# A nanobody against the ribonuclease P protein component

A phenylalanine on a beta strand, next to a helix rich in charged residues, is the landmark of this site on the ribonuclease P protein component from Candidatus Levybacteria. All structures and binding effects here are computed estimates that still need experimental confirmation.

Target sequence: MLKKKYRLVGHSLGAKRKVEDALFILRISNNKQKDSRFGFIVSKSIDKRAVVRNRVKRVFRSLIEERIAGIKPGKDFSFIIKRKAIEADRNELSRSLISVLRKEEVLNEKTNS

Starting nanobody: QVQLQESGGGTVQPGGSLKLSCSAAPESPISDYVMGWFRQAPGQEREFVAGIGRSGSSAYYADSVKGRFTISRDNAMNAVYLQMNSVKAEDTAVYYCAAVELTYDSDKLTRRIYWGQGTQVTVSS

In silico complex, binder last:
Amino acid sequence: MLKKKYRLVGHSLGAKRKVEDALFILRISNNKQKDSRFGFIVSKSIDKRAVVRNRVKRVFRSLIEERIAGIKPGKDFSFIIKRKAIEADRNELSRSLISVLRKEEVLNEKTNS
Amino acid sequence: QVQLQESGGGTVQPGGSLKLSCSAAPESPISDYVMGWFRQAPGQEREFVAGIGRSGSSAYYADSVKGRFTISRDNAMNAVYLQMNSVKAEDTAVYYCAAVELTYDSDKLTRRIYWGQGTQVTVSS
């Protein structure tokens, strides 16, 4: 019985994608796990106040959590949050997030396109 | 570990309505889980249908079911529901309830999904 395990050798070349949106930059890569993972980054250059940076991280986390069931497994998502996102309302952030996730085909849904 | 049981499946005519239910035993509260519905047609992979946040204030849908299906939850009854309206032949599938467990590391959010056994929905032509 042959066990087949595929290991990424050297640097990670497959499926690295960078998507620029007005509110954030999203980097997507494949991982070796069953489940997807999500990271949220706000630079001090965006706002020096930690309470502001942590608040916008929590908003992004909340938006992902609401949709987590519909996101494909096996991927790492890194959100680099831009200054404009601090000022955006939740609905604007949600629309941008869903639009990007759909465009990158990381949602577990069939489309009519 | 959460054990989920779906019910309410059956045969429905095109354009008709059907309501699916999913519940867990009282000792396994679902109030801390994001809940969802998935479906799988023969020969296809399981696809997302609808999801709902822990409080029930936030629901989201696959484009193929938007405007026709409604997900809801009742944490007091330990249940989640899928109201299916204006059903189409394409909606024929086994429908699975899902409970999403979230694990939070300081810089990462990871998910694990617990699945129900499934309930068949058949849209008869």
């Amino acid at each position: 019985m042959l066990k087949k395990k595929y290991r990424l050798v050297g640097h990670s070349l497959g499926a690295k994608r960078k998507v620029e949106d007005a509110l954030f930059i999203l980097r997507i890569s494949n991982n070796k796990q069953k489940d997807s993972r999500f990271g949220f980054i706000v630079s001090k250059s965006i706002d020096k106040r930690a309470v502001v940076r942590n608040r916008v991280k929590r908003v992004f986390r909340s938006l992902i959590e609401e949709r987590i069931a519909g996101i494909k497994p096996g991927k790492d998502f890194s959100f680099i949050i831009k200054r404009k996102a601090i000022e955006a309302d939740r609905n604007e952030l949600s629309r941008s997030l869903i639009s990007v996730l759909r465009k990158e085909e990381v949602l577990n849904e069939k489309t009519n396109s | 570990q959460v054990q989920l049981q779906e019910s309410g499946g059956g045969t429905v005519q095109p354009g008709g309505s059907l309501k699916l239910s999913c519940s867990a035993a009282p000792e396994s509260p679902i109030s801390d889980y994001v809940m969802g519905w998935f479906r799988q047609a023969p020969g296809q992979e399981r696809e997302f249908v609808a999801g709902i946040g822990r409080s029930g204030s936030s629901a989201y849908y696959a484009d193929s079911v938007k405007g026709r299906f409604t997900i809801s939850r009742d944490n007091a009854m330990n249940a989640v529901y899928l109201q299916m309206n204006s059903v189409k032949a394409e909606d024929t599938a086994v429908y699975y309830c899902a409970a999403v467990e979230l694990t939070y590391d300081s810089d990462k959010l990871t998910r694990r999904i617990y699945w129900g056994q499934g309930t068949q929905v058949t849209v008869s032509s």

Numbering runs sequentially along each chain and follows no antibody scheme. Each round swaps nanobody residues in the reference, the best design so far.

## 1. Ser58 to Val and Lys108 to Ser

The outcome of Ser58 to Val with Lys108 to Ser is a predicted gain in binding. The starting design has no reliable pose, but now Val58 in CDR2 grazes target Glu66, and Ser108 in CDR3 brushes the target strand from Phe38 to Phe40. Neither swap can be credited alone, and both enter the reference.

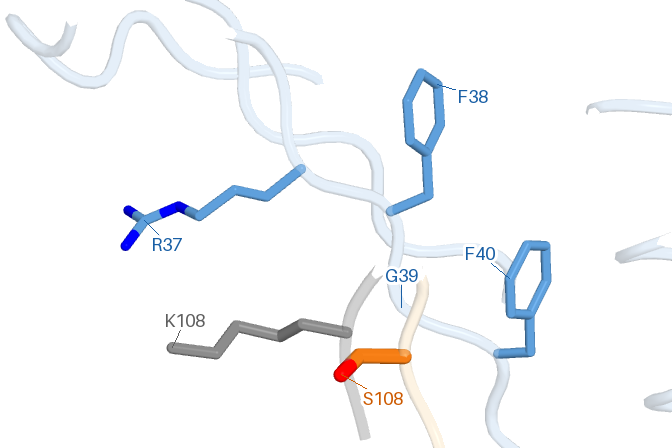
Lys108 to Ser by target Arg37 to Phe40, with the old side chain gray, the new one orange and target residues blue. Here and below, any dashes link polar atoms that lie close in one sampled model; only those that persist from model to model count as bonds in the text.

## 2. Arg111 to Tyr

On the modelled evidence, Arg111 to Tyr is a large loss for binding. This CDR3 arginine forms a salt bridge with target Asp35, packs against Ile68 and hydrogen-bonds to the backbone of Ile68 and Ile71. With tyrosine, this design has no dependable pose, and the reference stands.

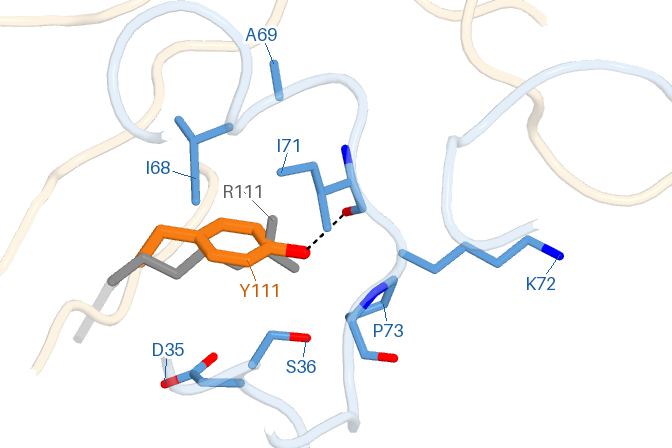
Arg111 to Tyr near target Asp35, Ile68 and Ile71.

## 3. Val34 to Tyr and Asp107 to Tyr

The predicted effect of Val34 to Tyr with Asp107 to Tyr, judged against the reference, is reduced binding. Val34 in CDR1 rests on target Ile68, while Asp107 in CDR3 pairs backbones with target Phe40 and salt-bridges Lys57. The pose becomes uncertain, perhaps through added bulk or lost charge, and both swaps are dropped.

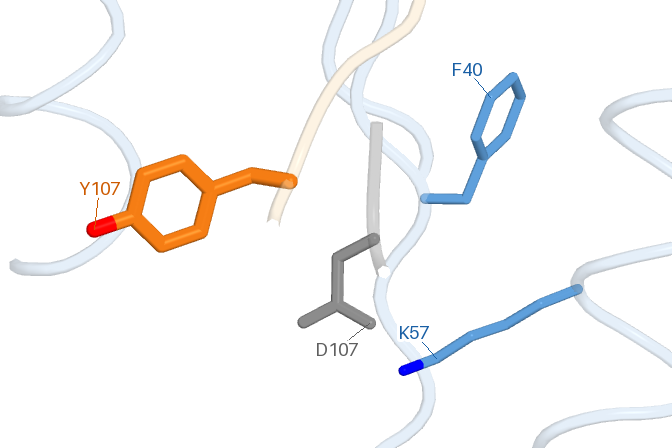
Asp107 to Tyr near target Phe40 and Lys57.

## 4. Tyr104 to Glu and Ile113 to Leu

The outcome of Tyr104 to Glu with Ile113 to Leu, both in CDR3, is a large predicted loss of binding. Tyr104 lies against target Arg61 and Glu65 and hydrogen-bonds to the latter, whereas Ile113 only skims Asp35. No reliable pose remains. Repulsion between Glu104 and target Glu65 is plausible but not isolated. Neither swap stays.

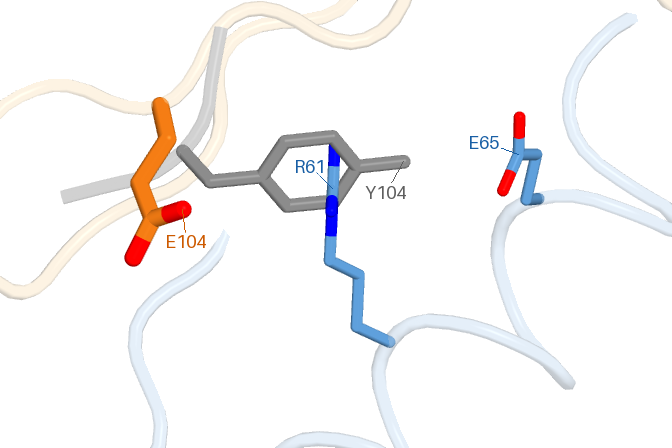
Tyr104 to Glu near target Arg61 and Glu65.

## 5. Tyr104 to Asn

As modelled, Tyr104 to Asn is a loss for binding. The pose is again uncertain. Asparagine can donate hydrogen bonds, but may be too short to replace the ring's contacts with target Arg61 and Glu65. Tyrosine stays.

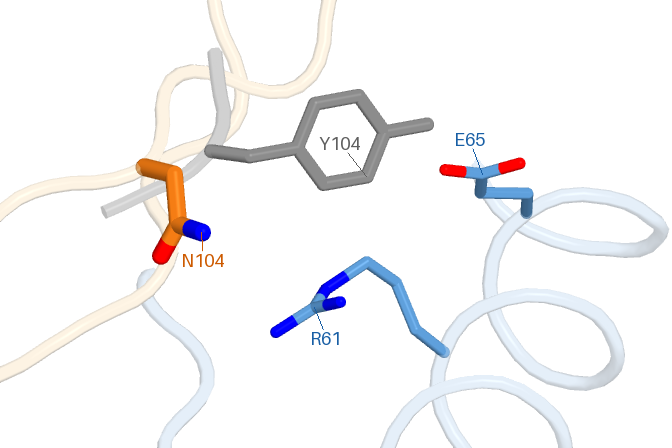
Tyr104 to Asn near target Arg61 and Glu65.

## 6. Leu102 to Ile

The predicted effect of Leu102 to Ile on binding is neutral. At this CDR3 position, both isomers pack against target Glu65 and Ile68. Nanobody Leu109 replaces Tyr104 against target Arg61, and framework Phe48 gains a backbone hydrogen bond with target Asn108. The reference keeps leucine.

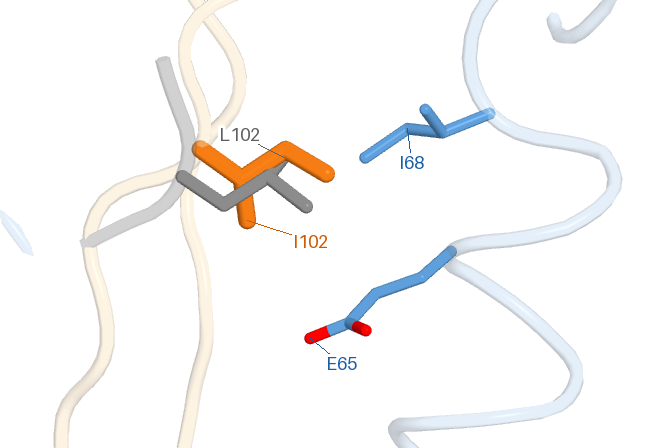
Leu102 to Ile beside target Glu65 and Ile68.

## 7. Val58 to Ser and Tyr104 to Lys

The outcome of Val58 to Ser with Tyr104 to Lys is no real change in predicted binding. Ser58 grazes target Glu66 as valine does. Lys104 preserves the packing on target Arg61 and Glu65 and salt-bridges the latter, suggesting that a long hydrogen-bond donor suits this position. The Phe48 and Leu109 contacts of round 6 reappear, while Arg111 stops packing on target Asp35. The reference is unchanged.

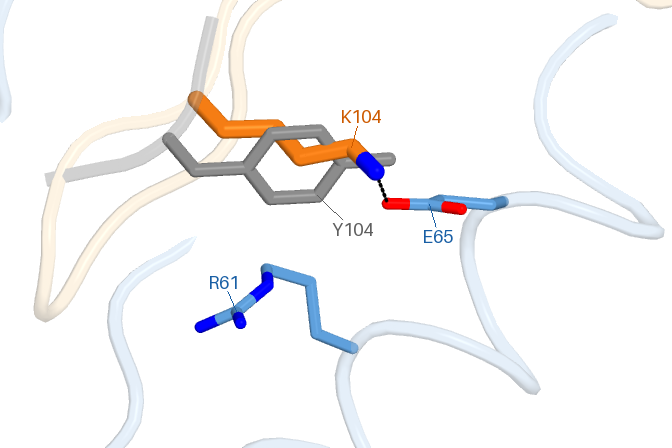
Tyr104 to Lys beside target Arg61 and Glu65.

## 8. Arg111 to His

By the prediction, Arg111 to His is a heavy loss for binding. No trustworthy pose emerges. The shorter histidine probably cannot span target Asp35 and the Ile68 and Ile71 backbone as arginine does, and it is discarded.

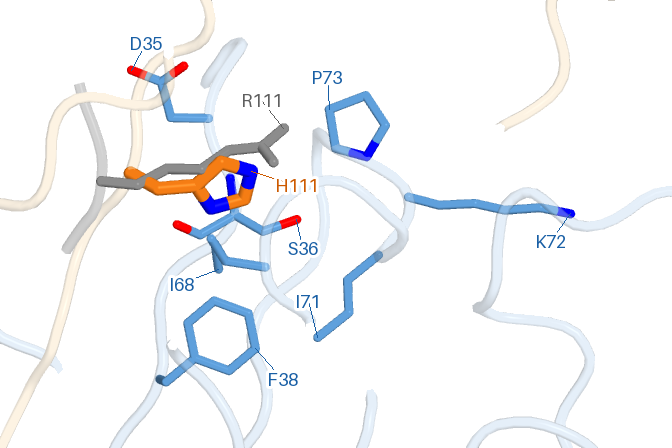
Arg111 to His near target Asp35, Ile68 and Ile71.

## 9. Leu109 to Gln

The computed effect of Leu109 to Gln on binding is a large reduction. Leu109 in CDR3 pairs backbones with target Phe38 and nestles among Phe38, Phe40, Ile64 and Ile68. A polar amide likely suits this hydrophobic patch poorly, and the pose becomes unreliable. Leucine stays.

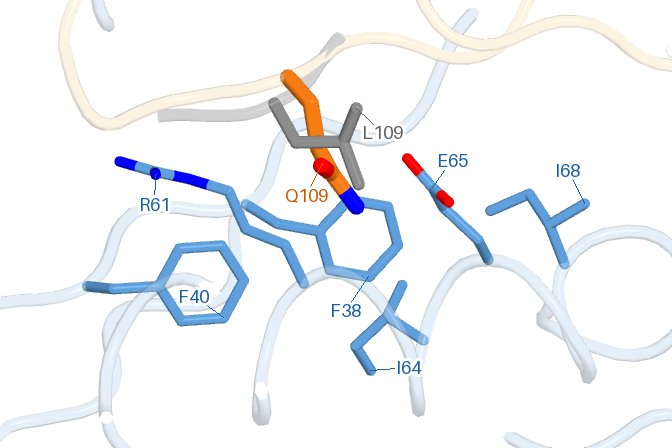
Leu109 to Gln near target Phe38, Phe40, Ile64 and Ile68.

## 10. Asp107 to Gln and Arg111 to Leu

The outcome of Asp107 to Gln with Arg111 to Leu is a large predicted loss of binding. The swaps remove the charges that pair with target Lys57 and Asp35, respectively, and leave no settled pose. Their effects cannot be separated, and neither is kept.

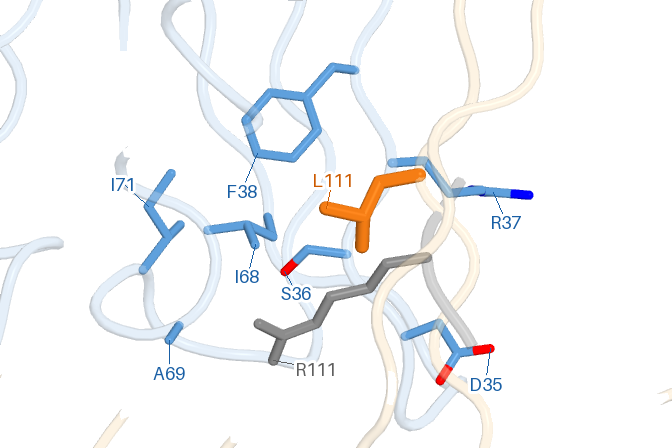
Arg111 to Leu near target Asp35, Ile68 and Ile71.

## 11. Leu102 to Val

On the modelled evidence, Leu102 to Val is a gain for binding. Valine retains the packing on target Glu65 and Ile68. Nanobody Leu109 now reaches target Arg61, while Tyr104 stops packing on Glu65. The smaller side chain may let CDR3 settle better, though these shifts alone do not explain the gain. Val102 joins the reference.

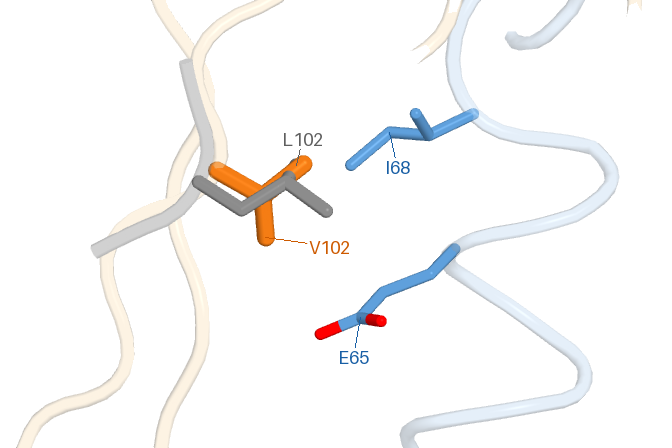
Leu102 to Val beside target Glu65 and Ile68.

## 12. Asp107 to Ser and Leu109 to Val

The predicted effect of Asp107 to Ser with Leu109 to Val is a steep reduction in binding. Serine cannot salt-bridge target Lys57, and valine may underfill the space among target Phe38, Arg61, Ile64 and Ile68. Either could explain the uncertain pose, and both are dropped.

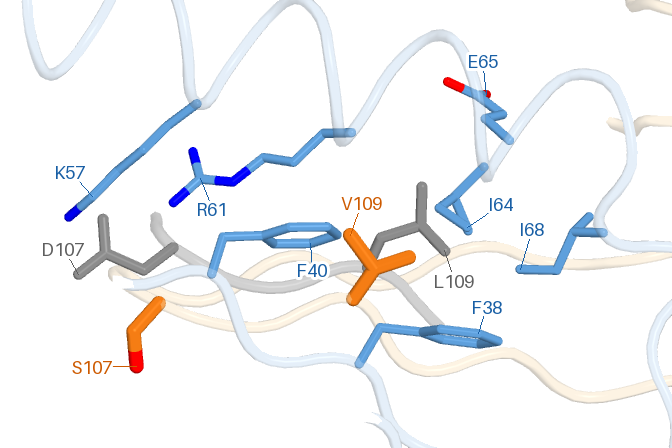
Asp107 to Ser and Leu109 to Val near target Phe38, Phe40, Lys57 and Ile64.

## 13. Val102 to Lys

The outcome of Val102 to Lys is a large predicted loss of binding. Although target Glu65 offers an opposite charge, no reliable pose forms. The spot beside target Ile68 seems to prefer a compact hydrophobic group, and valine stays.

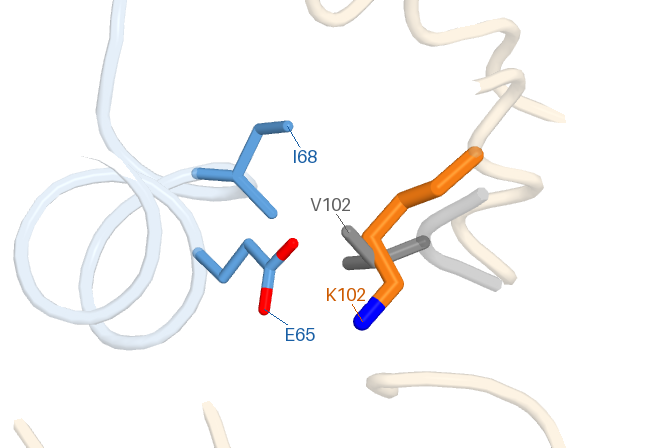
Val102 to Lys near target Glu65 and Ile68.

## 14. Arg111 to Met

As modelled, Arg111 to Met is a major loss for binding. Methionine does find a pose, pairing backbones with target Ser36 and packing on Ser36, Ile68 and Pro73. It gives up the Asp35 contact and the hydrogen bonds to the Ile68 and Ile71 backbone, which packing apparently cannot repay. Arginine stays.

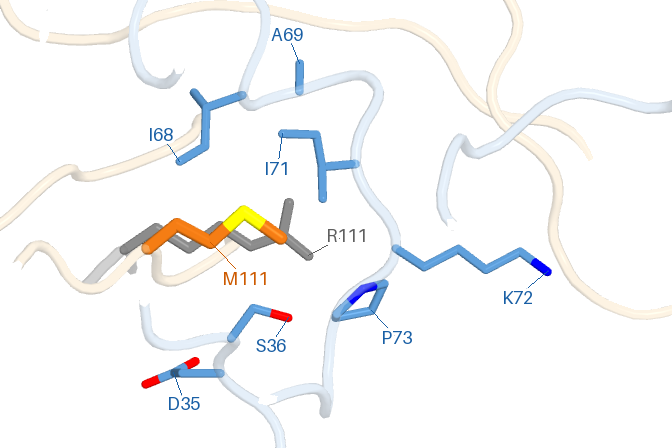
Arg111 to Met beside target Ser36, Ile68 and Pro73.

## 15. Ala59 to Lys

The computed effect of Ala59 to Lys on binding is a reduction. Neither residue at this CDR2 position touches the target consistently, so contacts do not explain the result. The reference keeps alanine.

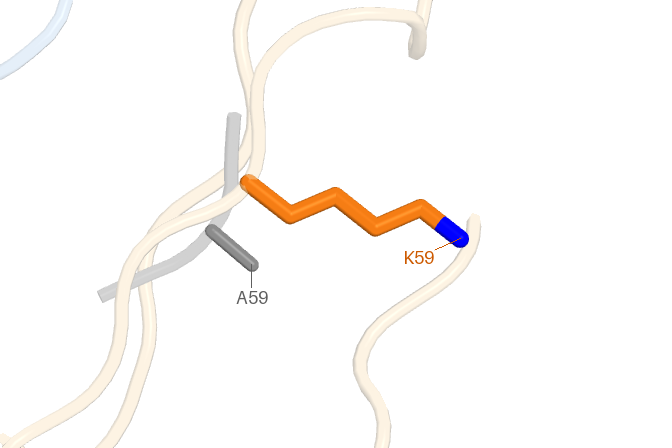
Ala59 to Lys, with no target residue close enough to draw.

## 16. Arg111 to Ile

The outcome of Arg111 to Ile is a large predicted loss of binding. Isoleucine's side chain cannot hydrogen-bond to the target backbone at Ile68 and Ile71, which may be why the pose becomes unreliable. The swap is dropped.

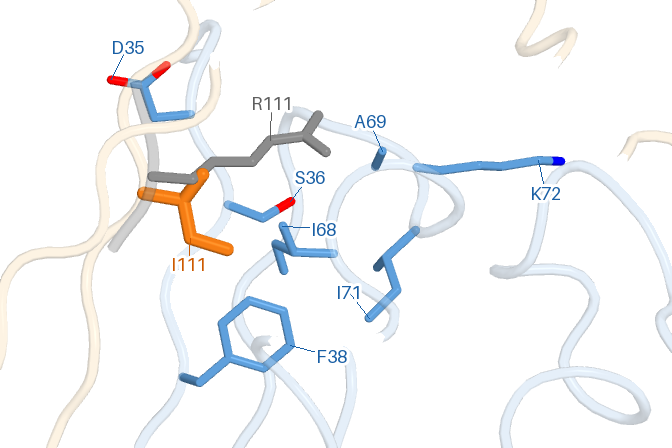
Arg111 to Ile near target Asp35, Ile68 and Ile71.

## 17. Arg111 to Tyr

By the prediction, Arg111 to Tyr is a gain for binding. Tyrosine keeps the packing on target Asp35 and Ile68, adds Ser36 and Phe38, and hydrogen-bonds to the backbone of Ser36 instead of Ile68 and Ile71. The nanobody's own Phe38 meets target Ala69, and its Tyr60 bonds to the target Glu66 backbone.

Only Val102 distinguishes this design from that of round 2, so the ring appears to depend on it, perhaps for room around target Ile68. Tyr111 joins the reference.

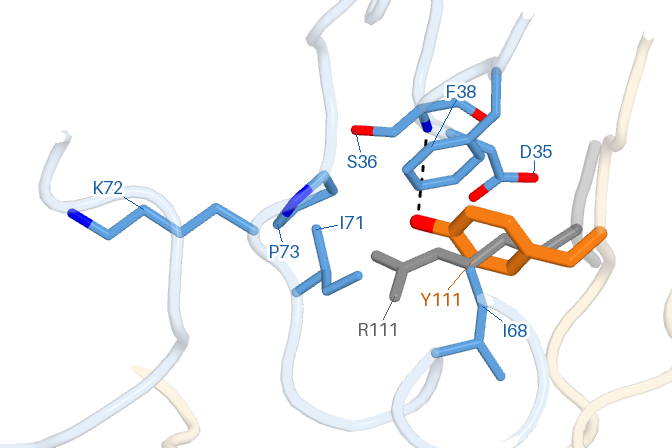
Arg111 to Tyr beside target Asp35, Ser36, Phe38 and Ile68.

## 18. Asp105 to Gly

The predicted effect of Asp105 to Gly, judged against the reference, is improved binding. Asp105 in CDR3 has no stable target contact, whereas the Gly105 backbone hydrogen-bonds to target Arg61, possibly because glycine lets the loop turn more freely. Nanobody Tyr60 gains packing on target Ala69, and framework Glu47 leaves target Lys110. The swap is kept.

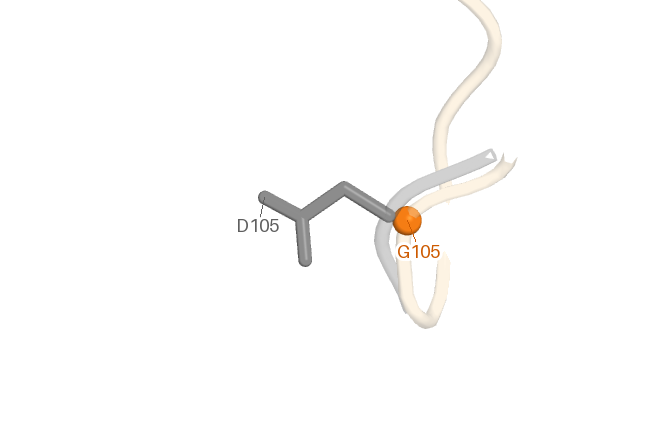
Asp105 to Gly, with no target residue close enough to draw.

## What the target wants

The best design carries Val58, Val102, Gly105, Ser108 and Tyr111, and is predicted to bind far better than the start.

Final nanobody: QVQLQESGGGTVQPGGSLKLSCSAAPESPISDYVMGWFRQAPGQEREFVAGIGRSGSVAYYADSVKGRFTISRDNAMNAVYLQMNSVKAEDTAVYYCAAVEVTYGSDSLTYRIYWGQGTQVTVSS

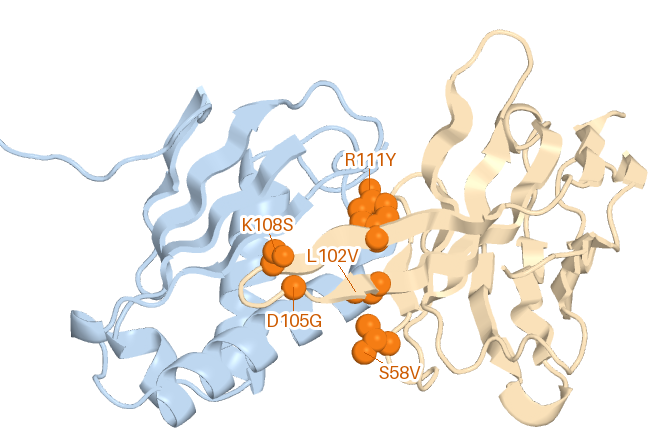
The final complex, with the target pale blue, the nanobody pale orange and side chains that differ from the start as orange spheres.

The predictions favor a CDR3 that pairs backbones with the target strand through Asp107 and Leu109. Leucine at 109 fills the hydrophobic patch around target Phe38, Phe40 and Ile64. Aspartate at 107 complements target Lys57, although it is never swapped alone.

Along the target helix, they favor a small hydrophobic residue at nanobody position 102, a long donor such as tyrosine or possibly lysine at 104 facing target Glu65, and glycine at 105 by target Arg61. Position 111 prefers a large side chain that both packs and hydrogen-bonds to target backbone: arginine or, better once Val102 is present, tyrosine. Outside CDR3, Val34 rests on target Glu65 and Ile68, Arg54 salt-bridges Glu65, and Tyr60 lies along Glu66 to Gly70.

The modelled results argue against glutamine at nanobody position 109, lysine at 59 or 102, asparagine and probably glutamate at 104, and histidine or purely hydrophobic side chains at 111.